Student: The target is ATP synthase subunit delta from Gammaproteobacteria.

Target sequence: MAELQTLARPYAKAVFQLARDSGSLKEWSARLAAIAAAVQVPETAALIGHPRVTRQMLSDALAQSLGGSIGTEGQGLARLLAENGRLKLAPQIAEQFEALRAEAESRVDVEITSASEVHDAQRSALGAAIGQRLHRQVAIEWKTDESLIAGAVVRAGDLVIDGSVSGELARMKSALAG

Starting minibinder: MDEKFRKAFRFLLKKFEEFDGDDPEIIQKFVKILFRFFFFFREVLASGKDFSVKDFDEELEEFEEEFLRLFKKYRRRR

The two are predicted to dock like this:
């Protein structure tokens, strides 16, 4: 039990990094779920563990039986796990992948209230800086409040940065861009 | 539907156990059919109600016929 979780972690991290870098988290969730299902159902688990069924037979059969929506990358993972005798890890790999995905996909609502209108170029730069600092996708609501003489207030969950004077706005832009 | 699928799959798995040939290419054909069967019906069950009971029964019969055809064809080694 603990050994399977430990062995699965490098696979889950590697697949997660690949999926994040290629923008294919949803596709990889489906691929991992399909492979894990073959291990978790008693009838197919019996086939996988059958003494007459070799690792190579599993590699070929799983890769060919997975549908086109799983793609060549999903087929490649199934082959890798089968050939290395690691199919039993697939449920733990899928579980750990979903935990990593859930963390990465959590969104932070950010409200930015500024003394004057913020134009598209500056909005993009601030949005990118805030997302980079928080390591999350941000949903930004822009508001203008002329009662602020200068600067802005950034609200992100429990975090509040009040830069309502010119110096604070400059520090805010430097800190979020950095 | 899940019970029908599992019962049919167990029947074919039992036939696979009874198959007395040891040609790796033939064994691989049975294994491929069983996994195709599993993944097809997993998708049907996940989609919910796009399949009628009649269409489900027809597909199940086609997989069984494909499997048993190979079983009859290659068991003559005994």
């Amino acid at each position: 039990m603990a050994e399977l979780q430990t062995l699965a972690r490098p696979y889950a991290k590697a697949v997660f990094q690949l999926a994040r870098d290629s923008g294919s988290l949803k596709e990889w969730s489906a691929r991992l779920a399909a492979i894990a299902a073959a291990v978790q159902v008693p009838e197919t688990a019996a086939l996988i563990g059958h003494p007459r069924v070799t690792r190579q037979m599993l590699s070929d059969a799983l890769a060919q039986s997975l549908g086109g929506s799983i793609g060549t990358e999903g087929q490649g993972l199934a082959r890798l796990l089968a050939e290395n005798g690691r199919l039993k890890l697939a449920p733990q790999i899928a579980e750990q992948f979903e935990a990593l995905r859930a963390e990465a996909e959590s969104r932070v609502d950010v409200e930015i209230t500024s003394a004057s209108e913020v134009h598209d170029a500056q909005r993009s730069a601030l949005g990118a800086a805030i997302g980079q600092r928080l390591h999350r996708q941000v949903a930004i609501e822009w508001k203008t409040d002329e009662s602020l003489i200068a600067g802005a207030v950034v609200r992100a969950g429990d975090l509040v940065i009040d830069g309502s004077v010119s110096g604070e706005l400059a520090r805010m832009k430097s800190a979020l861009a950095g | 539907m899940d019970e029908k699928f599992r019962k049919a799959f167990r029947f074919l798995l039992k036939k696979f156990e009874e198959f007395d040939g040891d040609d790796p290419e033939i064994i691989q054909k049975f294994v491929k059919i069983l996994f195709r069967f599993f993944f097809f019906f997993r998708e049907v069950l996940a989609s919910g109600k796009d399949f009628s009971v009649k269409d489900f029964d027809e597909e199940l019969e086609e997989f069984e016929e494909e499997f048993l055809r190979l079983f009859k064809k290659y068991r003559r080694r005994r």

Tutor: Every structure and binding outcome here is a prediction, with no experimental measurement behind it.

Student: Are the binder mutations F19D, D22E and I27V likely to hurt the interaction?

Tutor: Yes, they are predicted to hurt it. Binder residue 19 keeps its backbone hydrogen bond to target Arg52, while Glu22 loses the faint contact Asp22 has with that arginine. Binder Val27 still rests on target Met57 and also reaches Arg52, but binder Phe35 loses target Thr44. These shifts reveal no clear cause. The starting design remains the current lead.

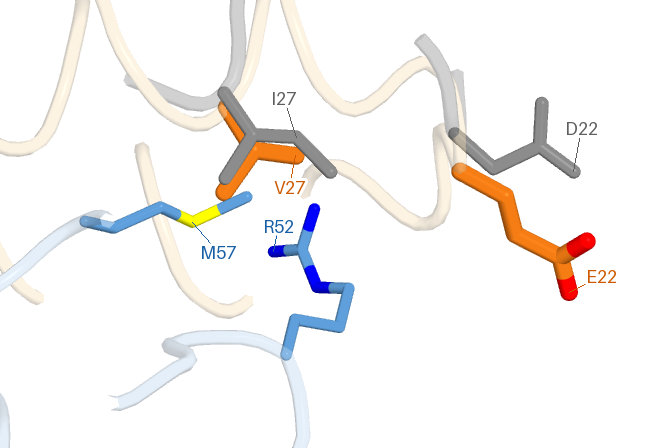
I27V and D22E near target Arg52 and Met57, with old side chains gray, new ones orange and target residues blue. Throughout, dashed lines are the polar contacts of just the one model drawn; only those that persist from model to model count as bonds in the text.

Student: Could R6E, F35Q and R36K give the binder a tighter hold?

Tutor: No, the predicted hold is far looser, with no reliable bound arrangement. In the current lead, Phe35 sits among target Thr44, Leu47, Ile48, Leu58 and Leu62, and binder Arg6 forms a salt bridge with target Glu43. A polar glutamine in that greasy patch and a negative charge facing Glu43 could both contribute.

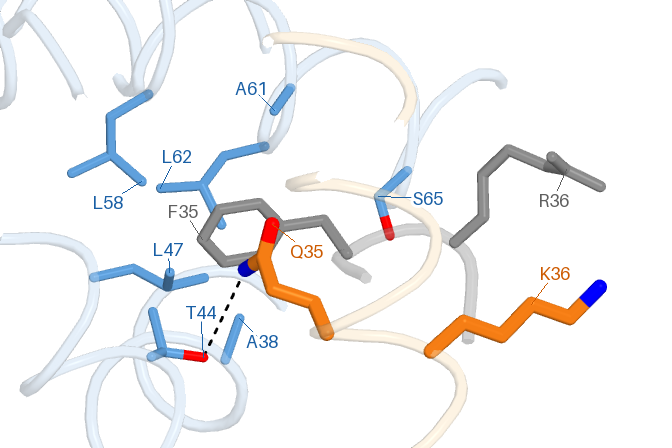
F35Q and R36K with target Thr44, Leu47, Leu58, Leu62 and Ser65.

Student: Should R6H with R36K be considered a gain-of-binding variant?

Tutor: No, predicted binding is about neutral, so neither is kept. Binder His6 replaces the salt bridge to target Glu43 with a hydrogen bond and packing, which may compensate. Binder Lys36 lies against target Ser65 as the arginine does, suggesting R36K is not the previous variant's main problem.

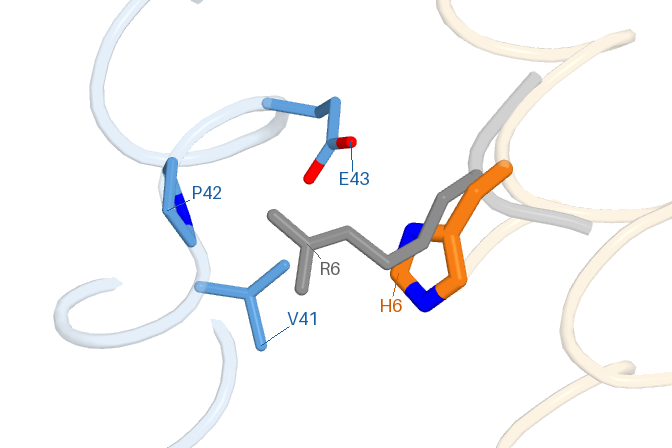
R6H beside target Val41, Pro42 and Glu43.

Student: True or false: with L13H, P24I and F38G, the binder no longer binds as well as the current lead.

Tutor: True, it is predicted to bind far less well, and its placement is uncertain. Glycine removes the binder ring that covers target Ala37, Ala38, Val41 and Thr44, and may loosen helix 2. Binder Leu13 and Pro24 only graze the target, but their replacements may matter too.

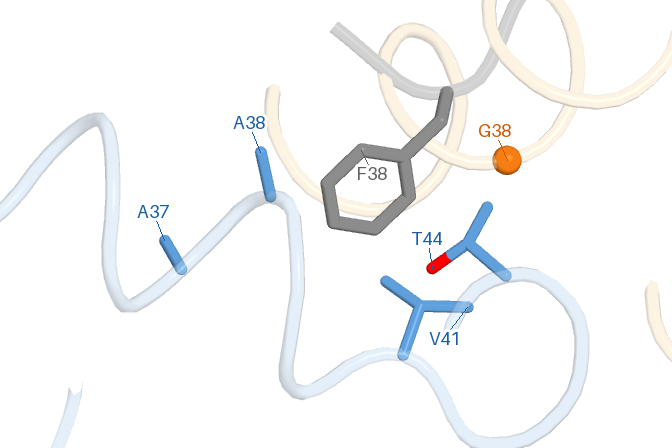
F38G facing target Ala37, Ala38, Val41 and Thr44.

Student: Are D22N, R36E and F39L likely to harm the interaction?

Tutor: Yes, the predicted harm is large, leaving no trustworthy complex to inspect. In the current lead, Phe39 contacts target Ala34, Leu62, Ser65 and Leu66, and binder Arg36 also meets Ser65. The smaller side chain at 39 and the charge reversal at 36 cannot be separated from each other or from D22N.

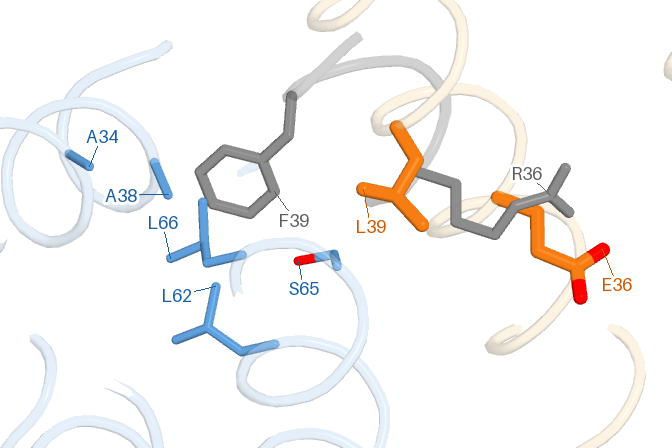
F39L and R36E near target Ala34, Leu62, Ser65 and Leu66.

Student: Could L13N, F38V and R42G tighten the hold?

Tutor: No, the modelled hold is much looser. Binder Val38 finds target Leu47 but gives up Ala37 and Ala38. Binder Gly42 loses the arginine's packing and its hydrogen bond to the backbone of target Ala33, while binder Asn13 puts a polar group near target Leu47. Poorer coverage of this nonpolar surface is a plausible cause.

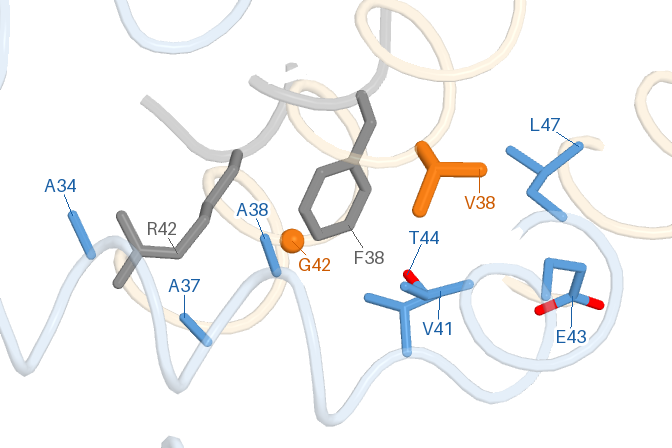
F38V and R42G with target Ala34, Ala37, Val41, Thr44 and Leu47.

Student: Does F38I with F39N count as a gain-of-binding variant?

Tutor: Yes, it gains predicted binding and becomes the current lead. Both rings give way to smaller side chains: binder Ile38 packs against target Val41 and Glu43, and binder Asn39 hydrogen-bonds to the backbone of target Ser65. Binder Phe5, Phe9 and Phe16 gain packing with target Glu43, Leu47 and Arg52 respectively, although binder Arg10 loses its salt bridge. Less bulk may let the helices settle better, but neither mutation can take the credit alone.

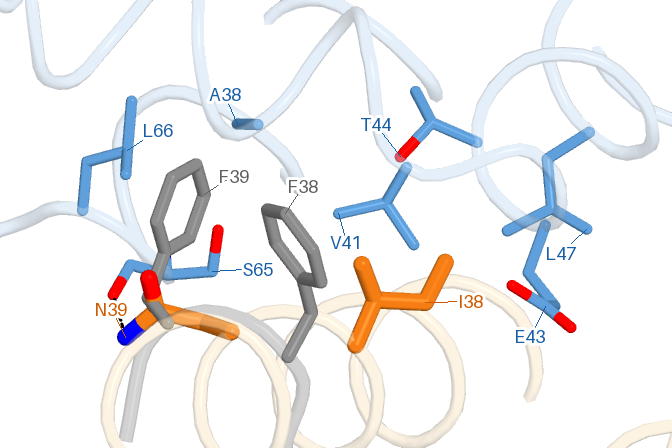
F38I and F39N beside target Val41, Glu43, Thr44 and Ser65.

Student: True or false: adding I27L, K32N and D57A weakens binding.

Tutor: False; it is expected to bind about as well, and the current lead stays. Binder Leu27 meets target Met57 as isoleucine does. Binder Asn32 keeps target Ala61 but loses Gln64, perhaps offset by a new hydrogen bond from binder Gln28 to the backbone of target Met57. The binder's own residue 57 makes no lasting contact either way.

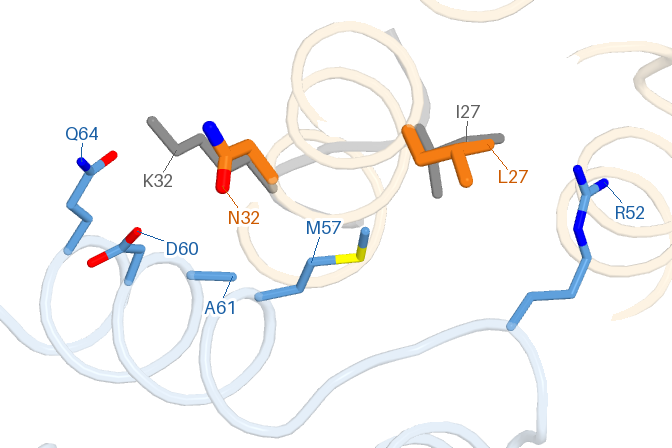
K32N and I27L near target Met57, Ala61 and Gln64.

Student: Would L13E, I27F and L34R hurt the interaction?

Tutor: Yes, severely in the prediction, which settles on no dependable complex. Binder Leu34 normally leans on target Leu47, and binder Leu13 brushes it. Two charges around that hydrophobic side chain are probably costly, and the larger binder Phe27 might crowd target Met57.

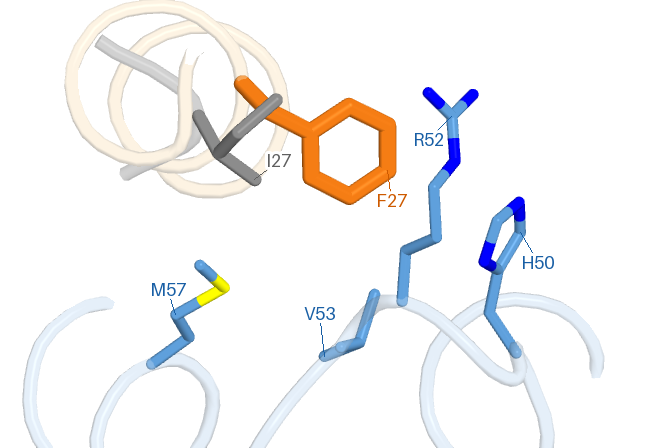
I27F with target His50, Arg52, Val53 and Met57.

Student: Could R6V with F9Y give a firmer grip?

Tutor: No, the computed grip is far looser. Binder Val6 cannot form the salt bridge to target Glu43. Binder Tyr9 gains a hydrogen bond to that glutamate's backbone but loses the phenylalanine's contact with target Leu47, and binder Phe16 stops packing against target Arg52. The new bond apparently cannot repay those losses.

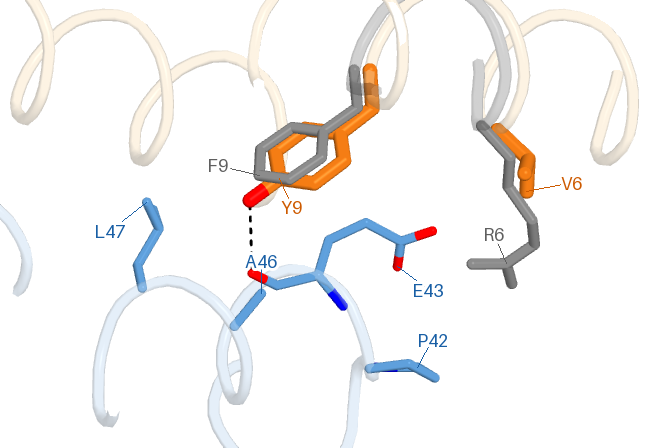
F9Y and R6V beside target Glu43, Ala46 and Leu47.

Student: Should F5N with F16M be considered a gain-of-binding variant?

Tutor: No, it loses predicted binding. Binder Asn5 lets go of target Glu43. Binder Met16 retains target His50 and the backbone hydrogen bond to Arg52, but lacks the ring's packing against Arg52 and Val53. Both mutations remove a broad aromatic surface, so either could be responsible.

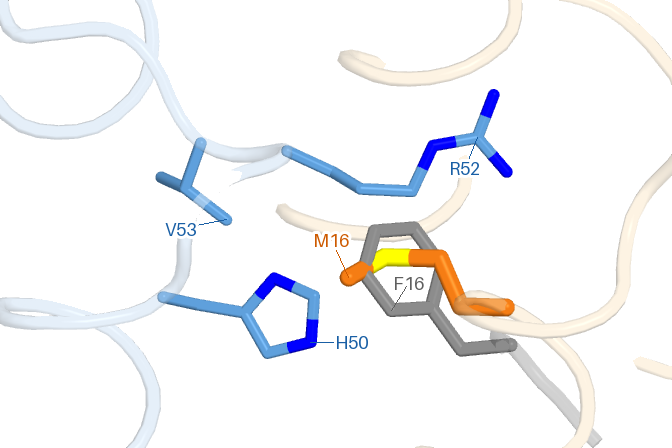
F16M near target His50, Arg52 and Val53.

Student: True or false: with E17R, K32R and F35Y, binding falls below the current lead's.

Tutor: True, predicted binding falls far below, and the new contacts are unresolved. Binder Glu17 ordinarily hydrogen-bonds to target His50, which arginine may not reproduce. Binder Tyr35 would bring a hydroxyl among the target's leucines, where it may lack a partner. K32R keeps its charge but alters the group bonding to target Gln64.

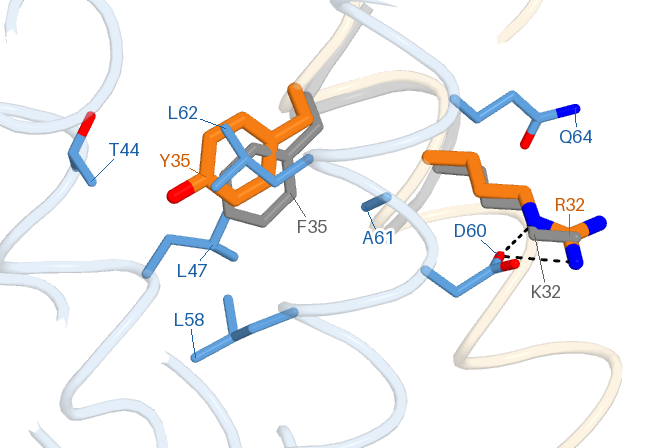
F35Y and K32R with target Leu47, Leu58, Ala61, Leu62 and Gln64.

Student: Is F19H with I38K likely to damage the interaction?

Tutor: Yes, the expected damage is large. Binder His19 preserves the backbone bond to target Arg52. Binder Lys38 hydrogen-bonds to the backbone of target Ala37, but brings a charge beside Val41, where isoleucine is nonpolar. Binder Phe5, Phe9 and Phe16 lose the packing they gain with F38I and F39N, suggesting a less favorable seating overall.

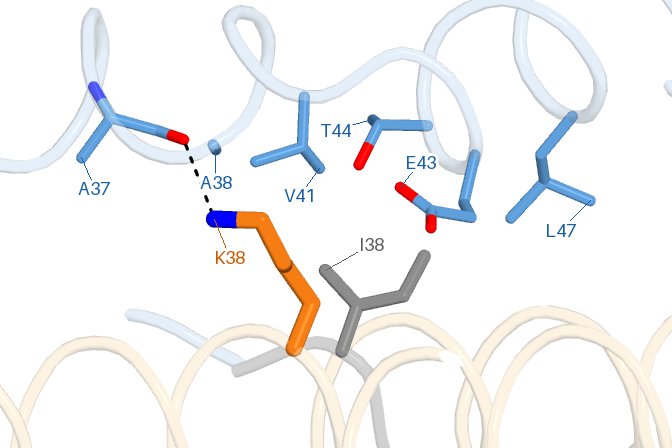
I38K beside target Ala37, Val41, Glu43 and Thr44.

Student: Could R6N, F16S and N39G strengthen the hold?

Tutor: No, the predicted hold is much weaker, with no convincing docked position. Serine is too small to replace binder Phe16 across target His50, Arg52 and Val53. The other mutations remove the charge paired with target Glu43 and the side chain meeting Ser65, so the loss may be spread across the interface.

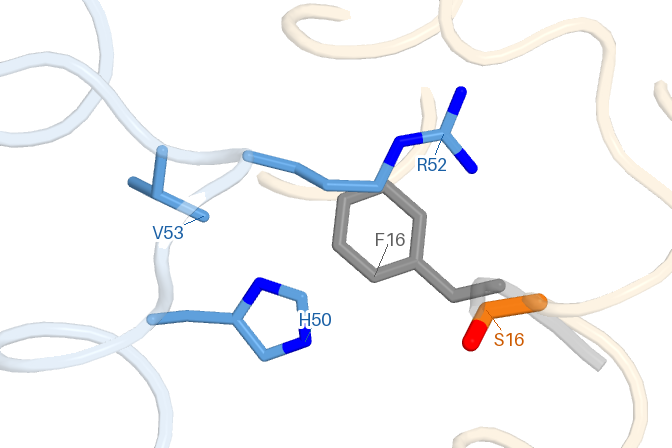
F16S, with the variant overlaid on the earlier design's pose, near target His50, Arg52 and Val53.

Student: Do F9Y, Q28M and R42M make a gain-of-binding variant?

Tutor: No, it loses binding in the prediction. Binder Met28 adds target Asp60 to its Met57 contact, and binder Met42 adds target Val41 to Ala37 and Ala38. Binder Tyr9, however, again trades target Leu47 for a backbone hydrogen bond to Glu43. That repetition makes F9Y a suspect, though it never appears alone.

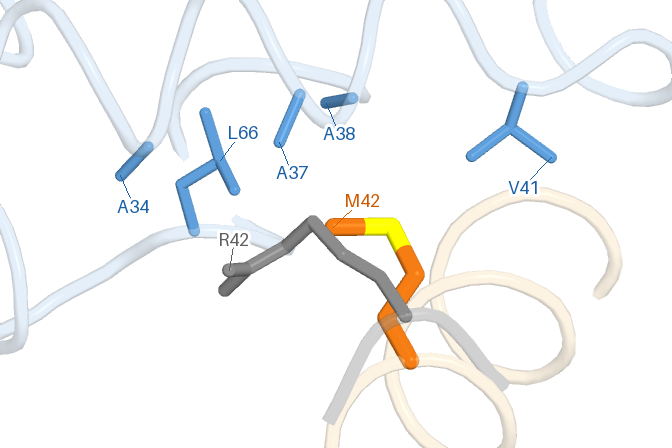
R42M facing target Ala37, Ala38 and Val41.

Student: True or false: with F35M and R42D, the binder binds less well than the current lead.

Tutor: True, modelled binding is weaker. Binder Met35 reaches target Ser65 but misses Leu47 and Leu58, which the ring covers. Binder Asp42 leaves target Ala37 and Ala38 and only skims Val41. Binder Phe9 also loses target Leu47, so thinner hydrophobic packing is a reasonable explanation.

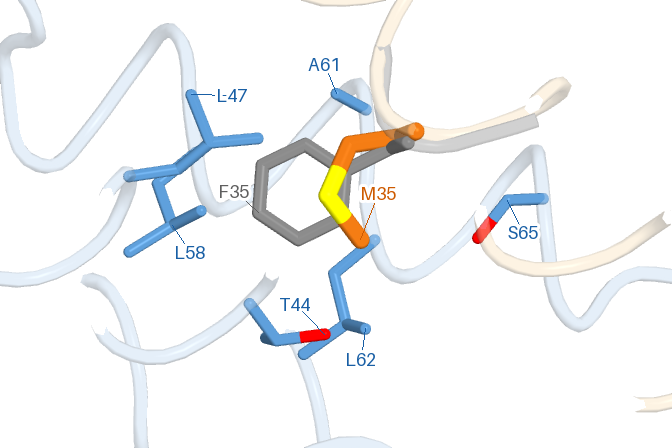
F35M among target Thr44, Leu47, Leu58, Ala61, Leu62 and Ser65.

Student: Is F16N with F19W likely to hurt the interaction?

Tutor: Yes, it is predicted to hurt greatly, and the binder cannot be placed reliably. In the current lead, both positions make backbone hydrogen bonds with target Arg52. Losing the binder's Phe16 ring fits the earlier results there, though a bulky tryptophan might also disturb the binder's loop.

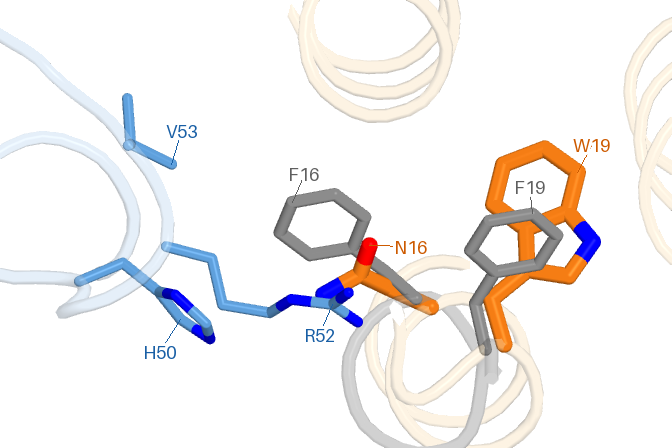
F16N and F19W, superimposed on the earlier design's pose, with target His50, Arg52 and Val53.

Student: Could K32N, F41Y and R42L give a tighter hold?

Tutor: Yes, the predicted hold is tighter, and this becomes the current lead. Binder Leu42 covers target Val41 as well as Ala37 and Ala38, replacing a charge on a nonpolar patch. Binder Asn32 loses target Gln64, and binder residue 41 still has no stable contact. Binder Ile38 gains target Thr44, and binder Gln28 bonds to the backbone of target Met57. Since K32N also appears in a neutral variant, R42L is a plausible contributor, but it is not isolated.

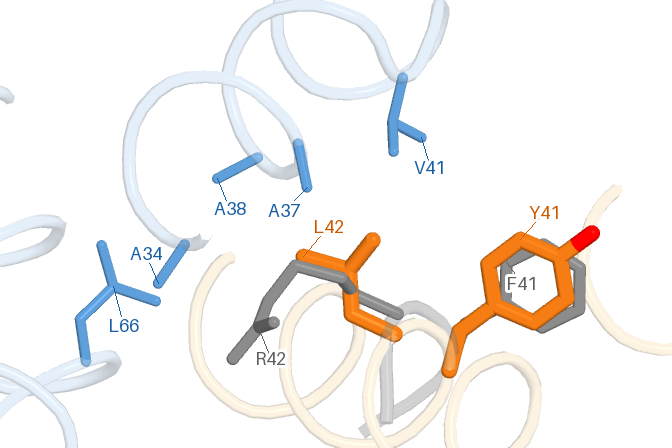
R42L and F41Y with target Ala37, Ala38 and Val41.

Student: Which design is best overall?

Tutor: That one, carrying K32N, F38I, F39N, F41Y and R42L. It is predicted to bind far better than the start, with a confidently modelled interface.

Final sequence: MDEKFRKAFRFLLKKFEEFDGDDPEIIQKFVNILFRFINFYLEVLASGKDFSVKDFDEELEEFEEEFLRLFKKYRRRR

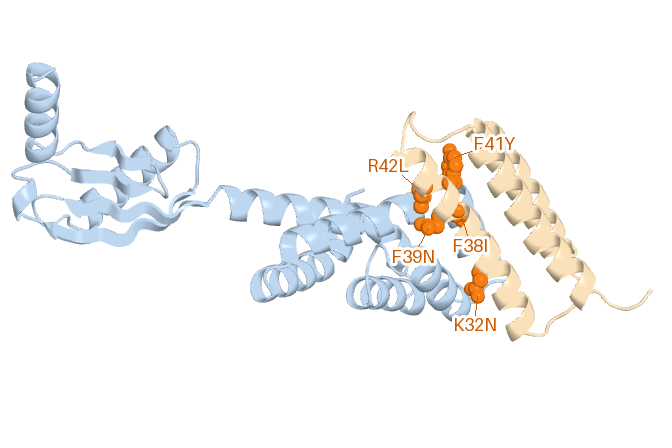
The whole final complex, with the target pale blue, the binder pale orange and side chains that differ from the start as orange spheres.

Student: What does this target want from a binder?

Tutor: The predictions favor a hydrophobic center, with binder Phe35 against target Leu47, Leu58 and Leu62, and binder Phe9 and Leu34 also covering Leu47. Alongside it, binder Ile27 and Val31 cover target Met57 and Val53. At the target's His50 and Arg52 loop, they favor the binder's aromatic Phe16, hydrogen bonding from Glu17, backbone bonds at 19 and 21, and a salt bridge from Asp22.

Binder position 6 seems to need a partner for target Glu43, such as arginine or histidine. Along the binder's helix 2, the favored combination is nonpolar Ile38 and Leu42, with polar Asn39 bonding to the target's backbone.

Because the mutations come in groups, the warnings are inferences. On the binder, the predictions disfavor polar or charged residues at 13 and 34, tyrosine at 9, replacing Phe16 or Phe35, glycine, valine or lysine at 38, and glycine or aspartate at 42. Above all, they favor keeping the target's nonpolar surface covered.